# Nanobody design against a Paracoccaceae bacterium diacylglyceryl transferase

Target sequence: MLTNSYNQIDETQHPIDMVEELATLNSWDFNRITDDKIVMNVEALWRNYVLTLAISEEDKILKLVCSFEIKASKHSLSKIYETLNIINDLIWSGAFTYLPSENIIIYKYGLLLNHDYDLTDSQIDQILSDALTNCEGFYPSLQKVVWGGASPSEAIGIAMMPTQGEA

Starting nanobody, numbered sequentially along the chain: QVQLVESGGGLVQPGGSLRLSCAASGFTIDNYHMYWVRQAPGKGPEWLSHMNDKDGATKYTDSVKGRFTISRDNAKNTLYLQMNSLKPDDTAVYYCVADDDGKLFIFYWGQGTQVTVSS

In silico complex, binder last:
Amino acid sequence: MLTNSYNQIDETQHPIDMVEELATLNSWDFNRITDDKIVMNVEALWRNYVLTLAISEEDKILKLVCSFEIKASKHSLSKIYETLNIINDLIWSGAFTYLPSENIIIYKYGLLLNHDYDLTDSQIDQILSDALTNCEGFYPSLQKVVWGGASPSEAIGIAMMPTQGEA
Amino acid sequence: QVQLVESGGGLVQPGGSLRLSCAASGFTIDNYHMYWVRQAPGKGPEWLSHMNDKDGATKYTDSVKGRFTISRDNAKNTLYLQMNSLKPDDTAVYYCVADDDGKLFIFYWGQGTQVTVSS
């Protein structure tokens, strides 16, 4: 058992400190904006993502935004919105939106916190990993709609209602 | 279209004062988190001070606390940085930055204004 007699101020680690440690371990380029906010630039297979995490002390919320560029034509805009609606129906955590004035897709996630910021390193790692996995996983479908002329359903490749019972 | 334009930089002697201004257009500054950021030659950006969009509360990094004051004038849609007791280490390009962490977390940067502190 490790002694903890000397580290009472270290016993409560701020969630954004945990994020900075993980960004360092993953060799991500990052900027600590404030004590409560960090921005990371993450190169992945399909895109470079801008990943921002912040704590709102007033609202007791951990906020995450993960964004990447995708330029839609006027014709594809409604298809993008429909595709995002389908994607959002498929995920349990976070949500995607498109901001046409900036030509970016945004994944947003919010987690209500208790007064002690009762988060672990593994929860923070999972929150970051889920954001990146969702953006990487759905980017090819968004590309097919914007570039490839696919309908939203074709780009996602889903059956809308599964068949019940086979026995 | 979001735009930020800094002004008020220049050459000043150690111990002197400057007031930087950041004129904003395309948005209302009291709806955004506002920041002052500086970048000295050969160094990364240093996020000096910010003003909260909701209550206007201010925070400062230790290197400038007590010497610099962030403020805003909502009628002029302008952010300010009053810099007192300037040191040679304060020499940098100073940027005004805005974000709306309630909606987008997109950072908008000004073009920067040079501050040079030299004896």
């Amino acid at each position: 058992m490790l002694t903890n007699s000397y580290n009472q101020i270290d016993e409560t680690q701020h969630p954004i400190d945990m994020v900075e440690e993980l960004a360092t371990l993953n060799s991500w380029d990052f900027n600590r904006i404030t004590d409560d906010k960090i921005v990371m630039n993450v190169e992945a297979l399909w895109r470079n993502y801008v990943l921002t995490l912040a704590i709102s002390e007033e609202d007791k919320i951990l906020k995450l935004v993960c964004s990447f560029e995708i330029k839609a034509s006027k014709h594809s805009l409604s298809k993008i919105y429909e595709t995002l609606n389908i994607i959002n129906d498929l995920i349990w955590s976070g949500a995607f939106t498109y901001l046409p004035s900036e030509n970016i897709i945004i994944y947003k996630y919010g987690l209500l916190l208790n007064h002690d910021y009762d988060l672990t390193d593994s929860q923070i790692d999972q929150i970051l990993s889920d954001a990146l996995t969702n953006c990487e996983g759905f980017y090819p479908s968004l590309q097919k709609v914007v570039w490839g002329g696919a309908s939203p359903s074709e780009a996602i490749g889903i059956a809308m209602m599964p068949t019940q019972g086979e026995a | 279209q979001v735009q930020l334009v800094e002004s008020g930089g220049g050459l000043v002697q150690p111990g002197g004062s400057l007031r930087l201004s950041c004129a904003a257009s395309g948005f209302t500054i009291d709806n955004y988190h506002m920041y002052w950021v500086r970048q000295a030659p050969g160094k990364g950006p240093e996020w000096l001070s910010h003003m909260n969009d909701k209550d206007g509360a201010t925070k400062y990094t230790d290197s400038v606390k007590g010497r610099f004051t962030i403020s805003r004038d909502n009628a002029k849609n302008t952010l300010y940085l009053q810099m007192n007791s300037l040191k040679p280490d304060d020499t940098a390009v100073y940027y005004c930055v805005a974000d709306d962490d309630g909606k987008l977390f997109i950072f908008y940067w000004g073009q920067g204004t040079q501050v040079t502190v030299s004896s």

All structures and outcomes here were computed from predicted interfaces, and none was measured.

## Step 1

There was reason to expect that p.Asp99Val + p.Asp101Asn + p.Gly102Arg + p.Tyr108Trp made binding much weaker than in the starting design, which remained the running best. In the binder's CDR3, Asp99 and Asp101 had formed salt bridges with target Lys37, and Tyr108 had packed against and hydrogen-bonded to target Glu102. The variant had no reliable pose. Removing the acids and adding an arginine near target Lys63 plausibly spoiled the charge match.

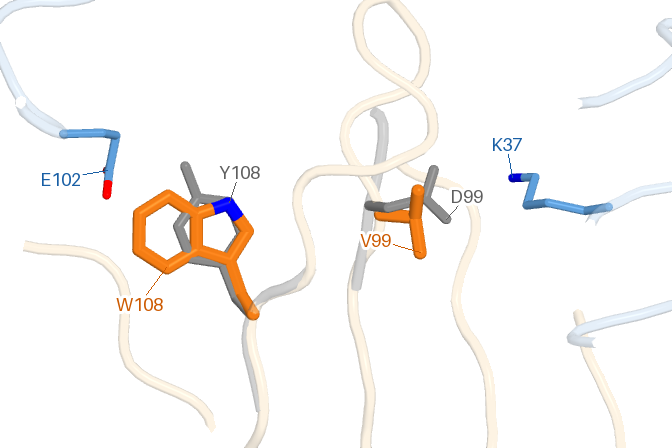
p.Tyr108Trp and p.Asp99Val laid onto the earlier pose by target Lys37 and Glu102, with old side chains gray, new ones orange and target residues blue. Throughout, dashed lines are the polar contacts of just the one model drawn; the text counts only contacts that most of the models share.

## Step 2

Once p.Tyr35Phe + p.Lys59Asn + p.Gly102Arg was introduced, the nanobody became a weaker predicted binder, and its placement was uncertain. Tyr35 in CDR1 had rested on target Ile33 and hydrogen-bonded to target Lys37, a bond that phenylalanine cannot make without the hydroxyl. Binder Lys59 had no stable contact to lose. The missing hydroxyl or the arginine near target Lys63 could have been responsible.

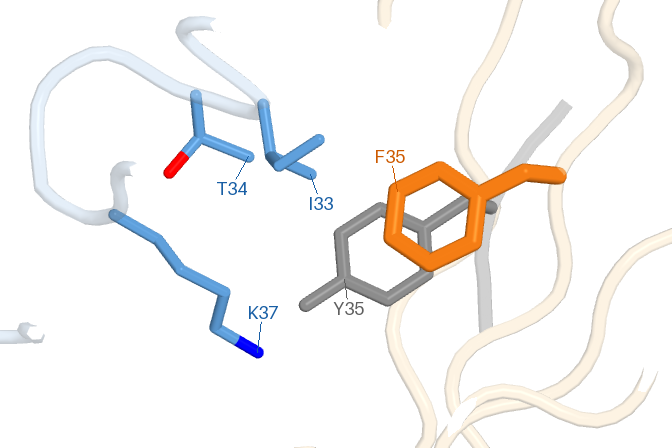
p.Tyr35Phe beside target Ile33, Thr34 and Lys37.

## Step 3

Logged p.His33Glu + p.Lys54Arg + p.Phe105Gln. Predicted affinity for the target: worsened, with no dependable pose. Binder Phe105 had covered target Thr52, Ala54, Lys63 and Val65, a largely nonpolar strand surface that probably suited glutamine poorly. Binder His33 had only grazed target Lys37, while Lys54 in CDR2 had paired with target Asp59 but lay near the like charge of Lys63. The separate effects could not be resolved.

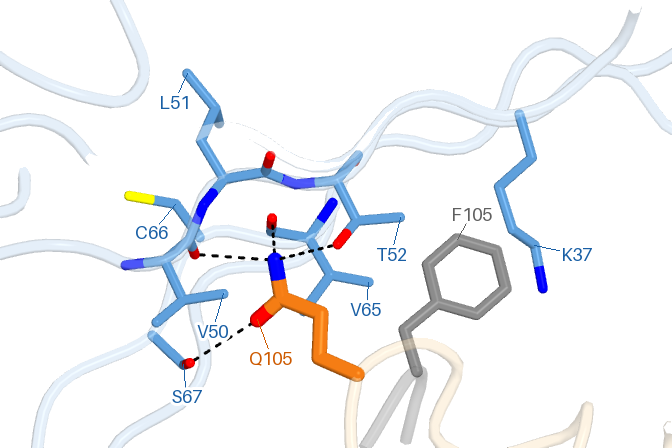
p.Phe105Gln among target Lys37, Thr52, Val65 and Ser67.

## Step 4

p.Tyr35Phe + p.Lys59Asp + p.Gly102Asp + p.Phe107Arg likely disfavored complex formation, and the model settled on no clear pose. The binder again lost the Tyr35 hydroxyl, and a charged side chain replaced the Phe107 ring that had lain against target Val39. Either change may have outweighed any benefit from the new acids, at positions that had made little or no contact.

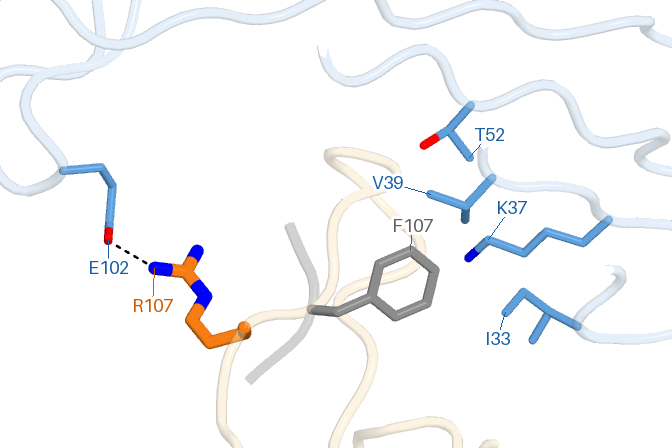
p.Phe107Arg near target Ile33, Lys37 and Val39.

## Step 5

Evaluated p.His33Asp + p.Leu104Thr + p.Phe105Leu. This binder was predicted to bind more strongly than the running best and took its place. Asp33 turned a glancing contact with target Lys37 into a salt bridge. Thr104 packed on target Ile106, whereas Leu104 had used target Leu99. Leu105 kept target Thr52, Ala54 and Val65 but left Lys63, which now formed a salt bridge with binder Asp101.

Binder Trp47 also gained packing on target Asn31, and binder Ile106 on target Ile106. Better charge pairing and a closer fit of smaller side chains were both plausible causes, though no replacement was tested alone.

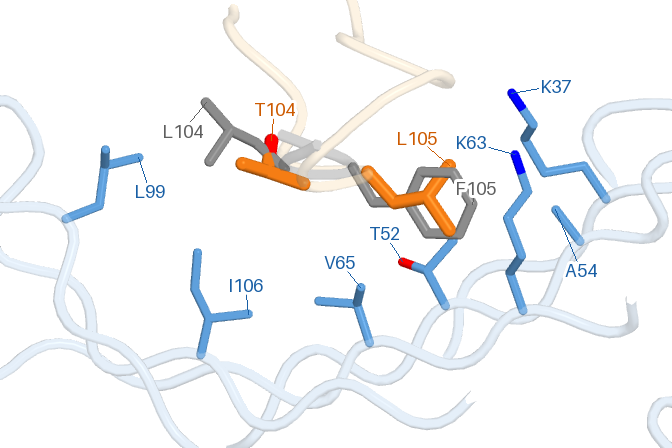
p.Phe105Leu and p.Leu104Thr against target Thr52, Ala54, Val65, Leu99 and Ile106.

## Step 6

For this binder, p.Tyr35Phe + p.Asp99Pro + p.Tyr108Val was predicted to hinder binding severely. No trustworthy pose emerged. The set removed the Tyr35 hydroxyl and the Asp99 carboxylate, both partners of target Lys37, along with the ring that had lain on target Glu102. Proline may also have constrained the base of CDR3.

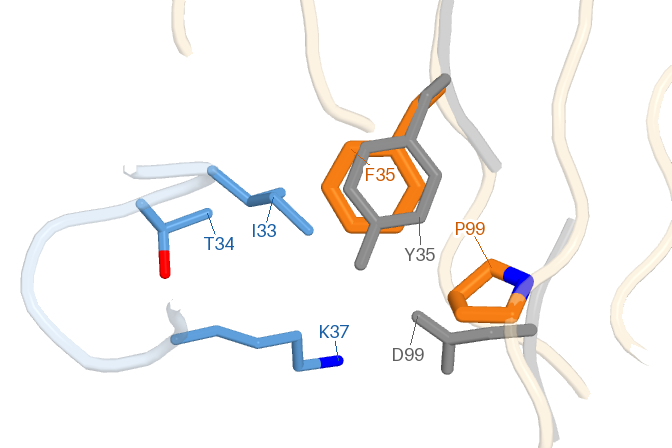
p.Tyr35Phe and p.Asp99Pro laid onto the earlier pose near target Ile33, Thr34 and Lys37.

## Step 7

There was reason to expect that p.Asp55Thr + p.Lys103Arg + p.Ile106Leu made binding stronger, and the variant became the running best. Thr55 in CDR2 brushed target Glu58, where aspartate had made no lasting contact, so losing a negative charge near that acid may have helped. Arg103 retained the backbone hydrogen bond to target Lys108. Binder Leu106 stayed on target Ile104 but lost target Ile106, and binder Tyr108 recovered its hydrogen bond to target Glu102. These small shifts did not single out a cause.

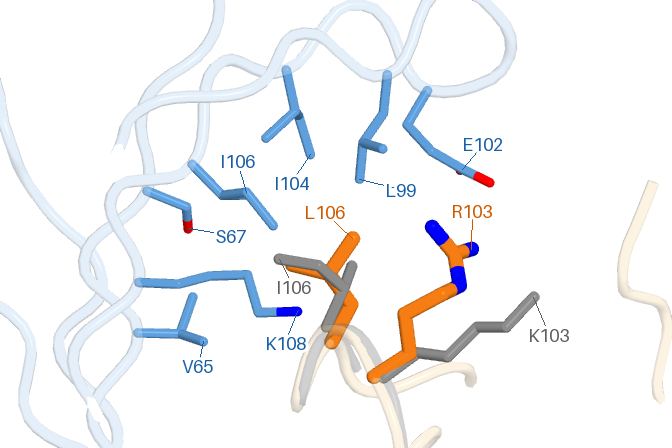
p.Ile106Leu and p.Lys103Arg near target Ile104, Ile106 and Lys108.

## Step 8

Once p.Asp33Ser + p.Thr55Gln + p.Arg103Thr + p.Leu105Phe was introduced, the nanobody became a far weaker predicted binder. Ser33 gave up the salt bridge to target Lys37, Gln55 lost touch with target Glu58, and binder Asp101 no longer paired with target Lys63. Thr103 preserved the backbone bond to target Lys108.

Phe105 added target Lys37 to the surface Leu105 had covered, which by now included Lys63 again, and binder Leu106 reached target Glu102. The extra packing apparently could not make up for the lost charge pairs.

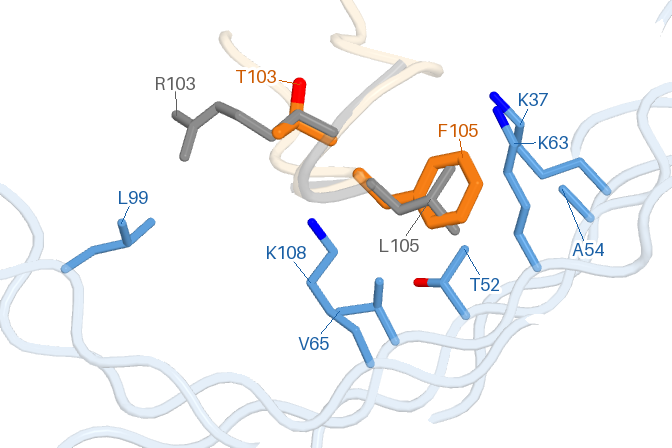
p.Leu105Phe and p.Arg103Thr near target Lys37, Thr52, Lys63, Val65 and Lys108.

## Step 9

Logged p.Arg103Ser + p.Thr104Ser + p.Phe107Arg. Predicted affinity for the target: sharply worsened, with the pose unresolved. In the running best, Thr104 had packed on target Leu99 and Ile106, and Phe107 on target Ile33 and Val39. Serine lacks threonine's methyl group and arginine is a poor partner for aliphatic surfaces, so lost hydrophobic packing was a reasonable explanation. The backbone bond at binder position 103 did not in principle require arginine.

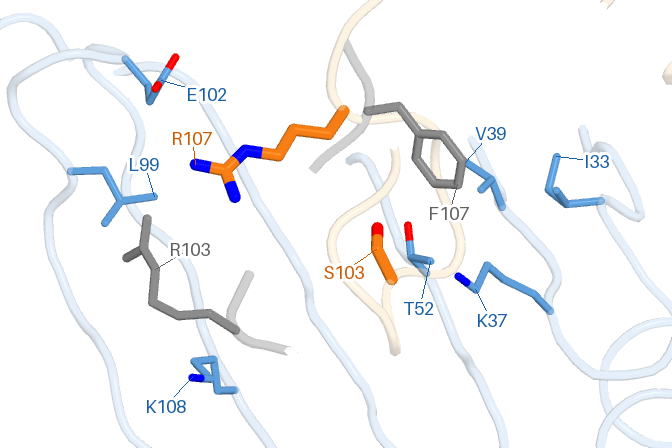
p.Phe107Arg and p.Arg103Ser laid onto the earlier pose near target Ile33, Val39 and Lys108.

## Step 10

p.Asp99Leu + p.Thr104Lys + p.Leu106Val + p.Phe107Trp likely disfavored complex formation by a wide margin. Leu99 in the binder merely packed against target Lys37, where aspartate had formed a salt bridge. Lys104 kept target Leu99 but lost target Ile106, and Val106 still touched target Ile104. Trp107 retained target Ile33 and Val39 and added packing and a hydrogen bond at Thr52. As in step 8, a larger ring's added contacts seemed insufficient to offset losses elsewhere.

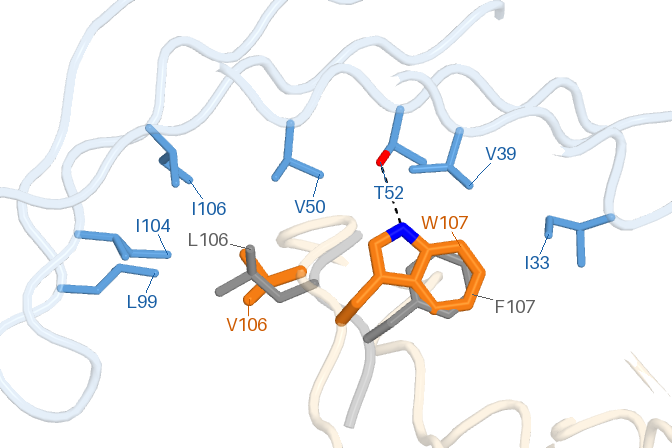
p.Phe107Trp and p.Leu106Val near target Ile33, Val39, Thr52 and Ile104.

## Step 11

Evaluated p.Asn31Asp + p.Asn52Lys + p.Ala57Ser + p.Gly102Ala. This binder was predicted to bind more strongly than the running best and was carried forward. None of these positions, spread over the three CDRs, touched the target consistently before or after, so the contacts did not explain the gain. Alanine may have stiffened CDR3 relative to glycine, but that remained conjecture.

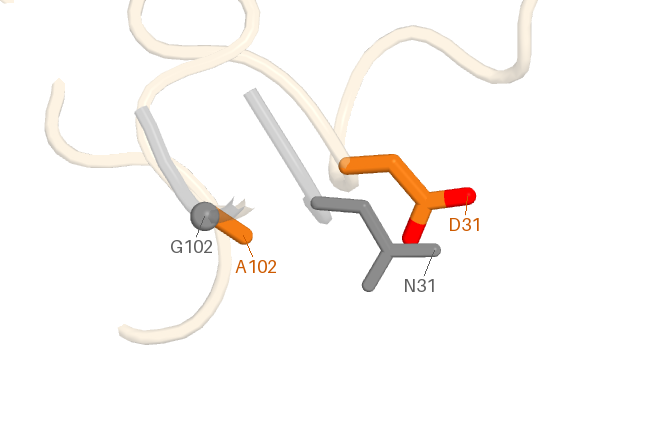
p.Gly102Ala and p.Asn31Asp, with no target residue close enough to draw.

## Step 12

For this binder, p.Thr104Ala + p.Phe107Trp + p.Tyr108His was predicted to hinder binding greatly, and no credible pose was found. Alanine offered less surface to target Leu99 and Ile106, and histidine may have been too short to reproduce tyrosine's hydrogen bond to target Glu102. Tryptophan had fitted against target Ile33 and Val39 in step 10, so its bulk alone was not an obvious cause.

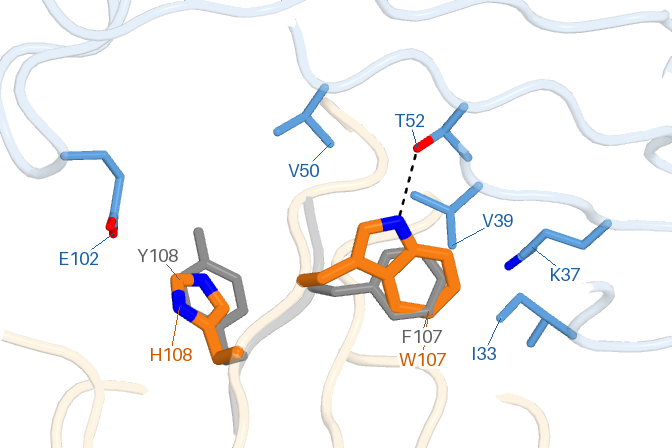
p.Phe107Trp and p.Tyr108His near target Ile33, Val39 and Glu102.

## Step 13

There was reason to expect that p.Asp101Tyr + p.Arg103Asn + p.Thr104Ser + p.Tyr108Val made binding much weaker. Binder Asp101 had bridged target Lys37 and Lys63 and made a backbone hydrogen bond to Lys63, and an uncharged tyrosine could not keep the salt bridges. The set also trimmed the side chains facing target Leu99, Ile106 and Glu102. Without a reliable pose, the loss could not be apportioned.

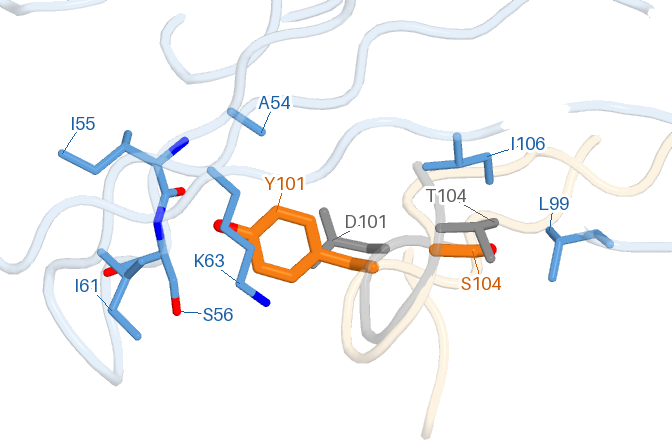
p.Asp101Tyr and p.Thr104Ser near target Lys63, Leu99 and Ile106.

## Step 14

Once p.Asp33Ser + p.Tyr35Pro + p.Leu106Tyr was introduced, the nanobody became a much weaker predicted binder. Neither Ser33 nor Pro35 held onto the target, so CDR1 lost its salt bridge and hydrogen bond to target Lys37 and its packing on target Ile33. Tyr106 kept target Ile104 and extended to Glu102. The CDR1 losses were the likelier cause, perhaps compounded by proline distorting the binder's strand.

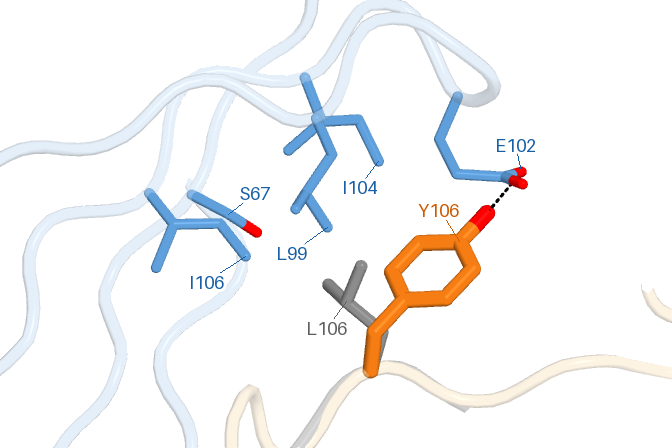
p.Leu106Tyr near target Glu102, Ile104 and Ile106.

## Step 15

Logged p.Asp101Glu + p.Phe107Tyr + p.Tyr108Met. Predicted affinity for the target: greatly worsened, with no convincing pose. Glutamate kept the charge, but its extra length may have misplaced it between target Lys37 and Lys63. Tyr107 brought a hydroxyl toward nonpolar target Ile33 and Val39, and Met108 lacked the hydroxyl that had bonded to target Glu102. Any of these modest changes could have contributed.

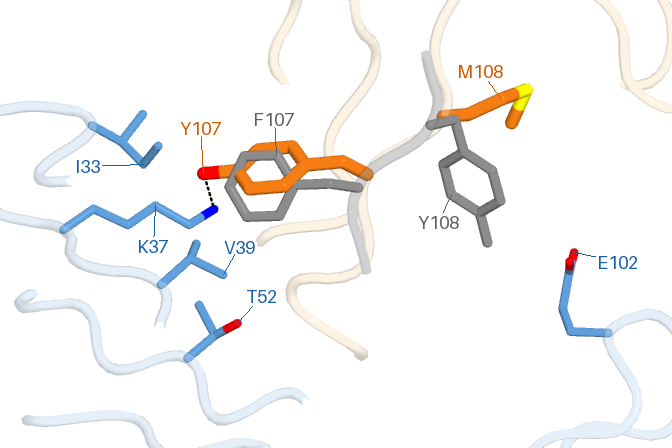
p.Phe107Tyr and p.Tyr108Met near target Ile33, Val39 and Glu102.

## Final design and what the predictions favored

The best design came from step 11 and combined the replacements of steps 5, 7 and 11. Its interface was confidently modelled, and its predicted binding was far better than that of the start.

Final sequence: QVQLVESGGGLVQPGGSLRLSCAASGFTIDDYDMYWVRQAPGKGPEWLSHMKDKTGSTKYTDSVKGRFTISRDNAKNTLYLQMNSLKPDDTAVYYCVADDDARTLLFYWGQGTQVTVSS

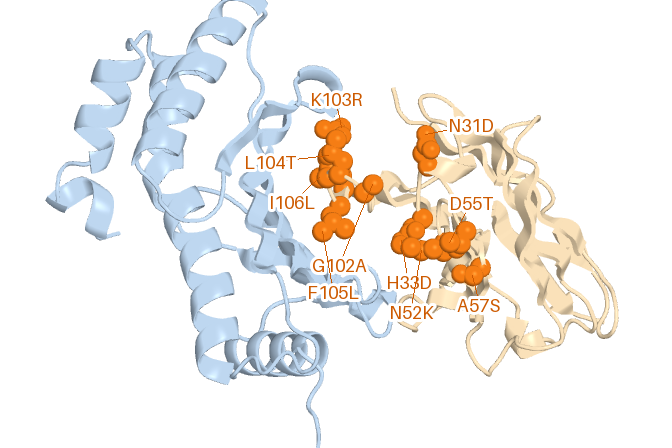
The whole final complex, with the target pale blue, the binder pale orange and side chains that differ from the start as orange spheres.

Because replacements always came in sets, the preferences at individual positions were inferences. The predictions favored aspartates at binder positions 33, 99 and 101 around target Lys37, with Asp101 also reaching Lys63. They favored tyrosine at 35, for target Ile33 and Lys37, and at 108, for target Glu102. Framework Trp47, never varied, also packed on target Ile33.

Along CDR3, the models favored moderate-sized side chains with nonpolar surface: Thr104 on target Leu99 and Ile106, Leu105 over target Thr52, Ala54, Lys63 and Val65, Leu106 on target Ile104, and Phe107 on target Ile33 and Val39. Position 103 bonded to target Lys108 through the backbone, whether it held lysine, arginine or threonine.

The predictions disfavored sets that removed an acid from the lysine cluster, replaced Tyr35 or Tyr108, or put glutamine at 105 or arginine at 102 or 107. Extra contacts from larger aromatic rings never rescued a design that had lost a salt bridge to target Lys37.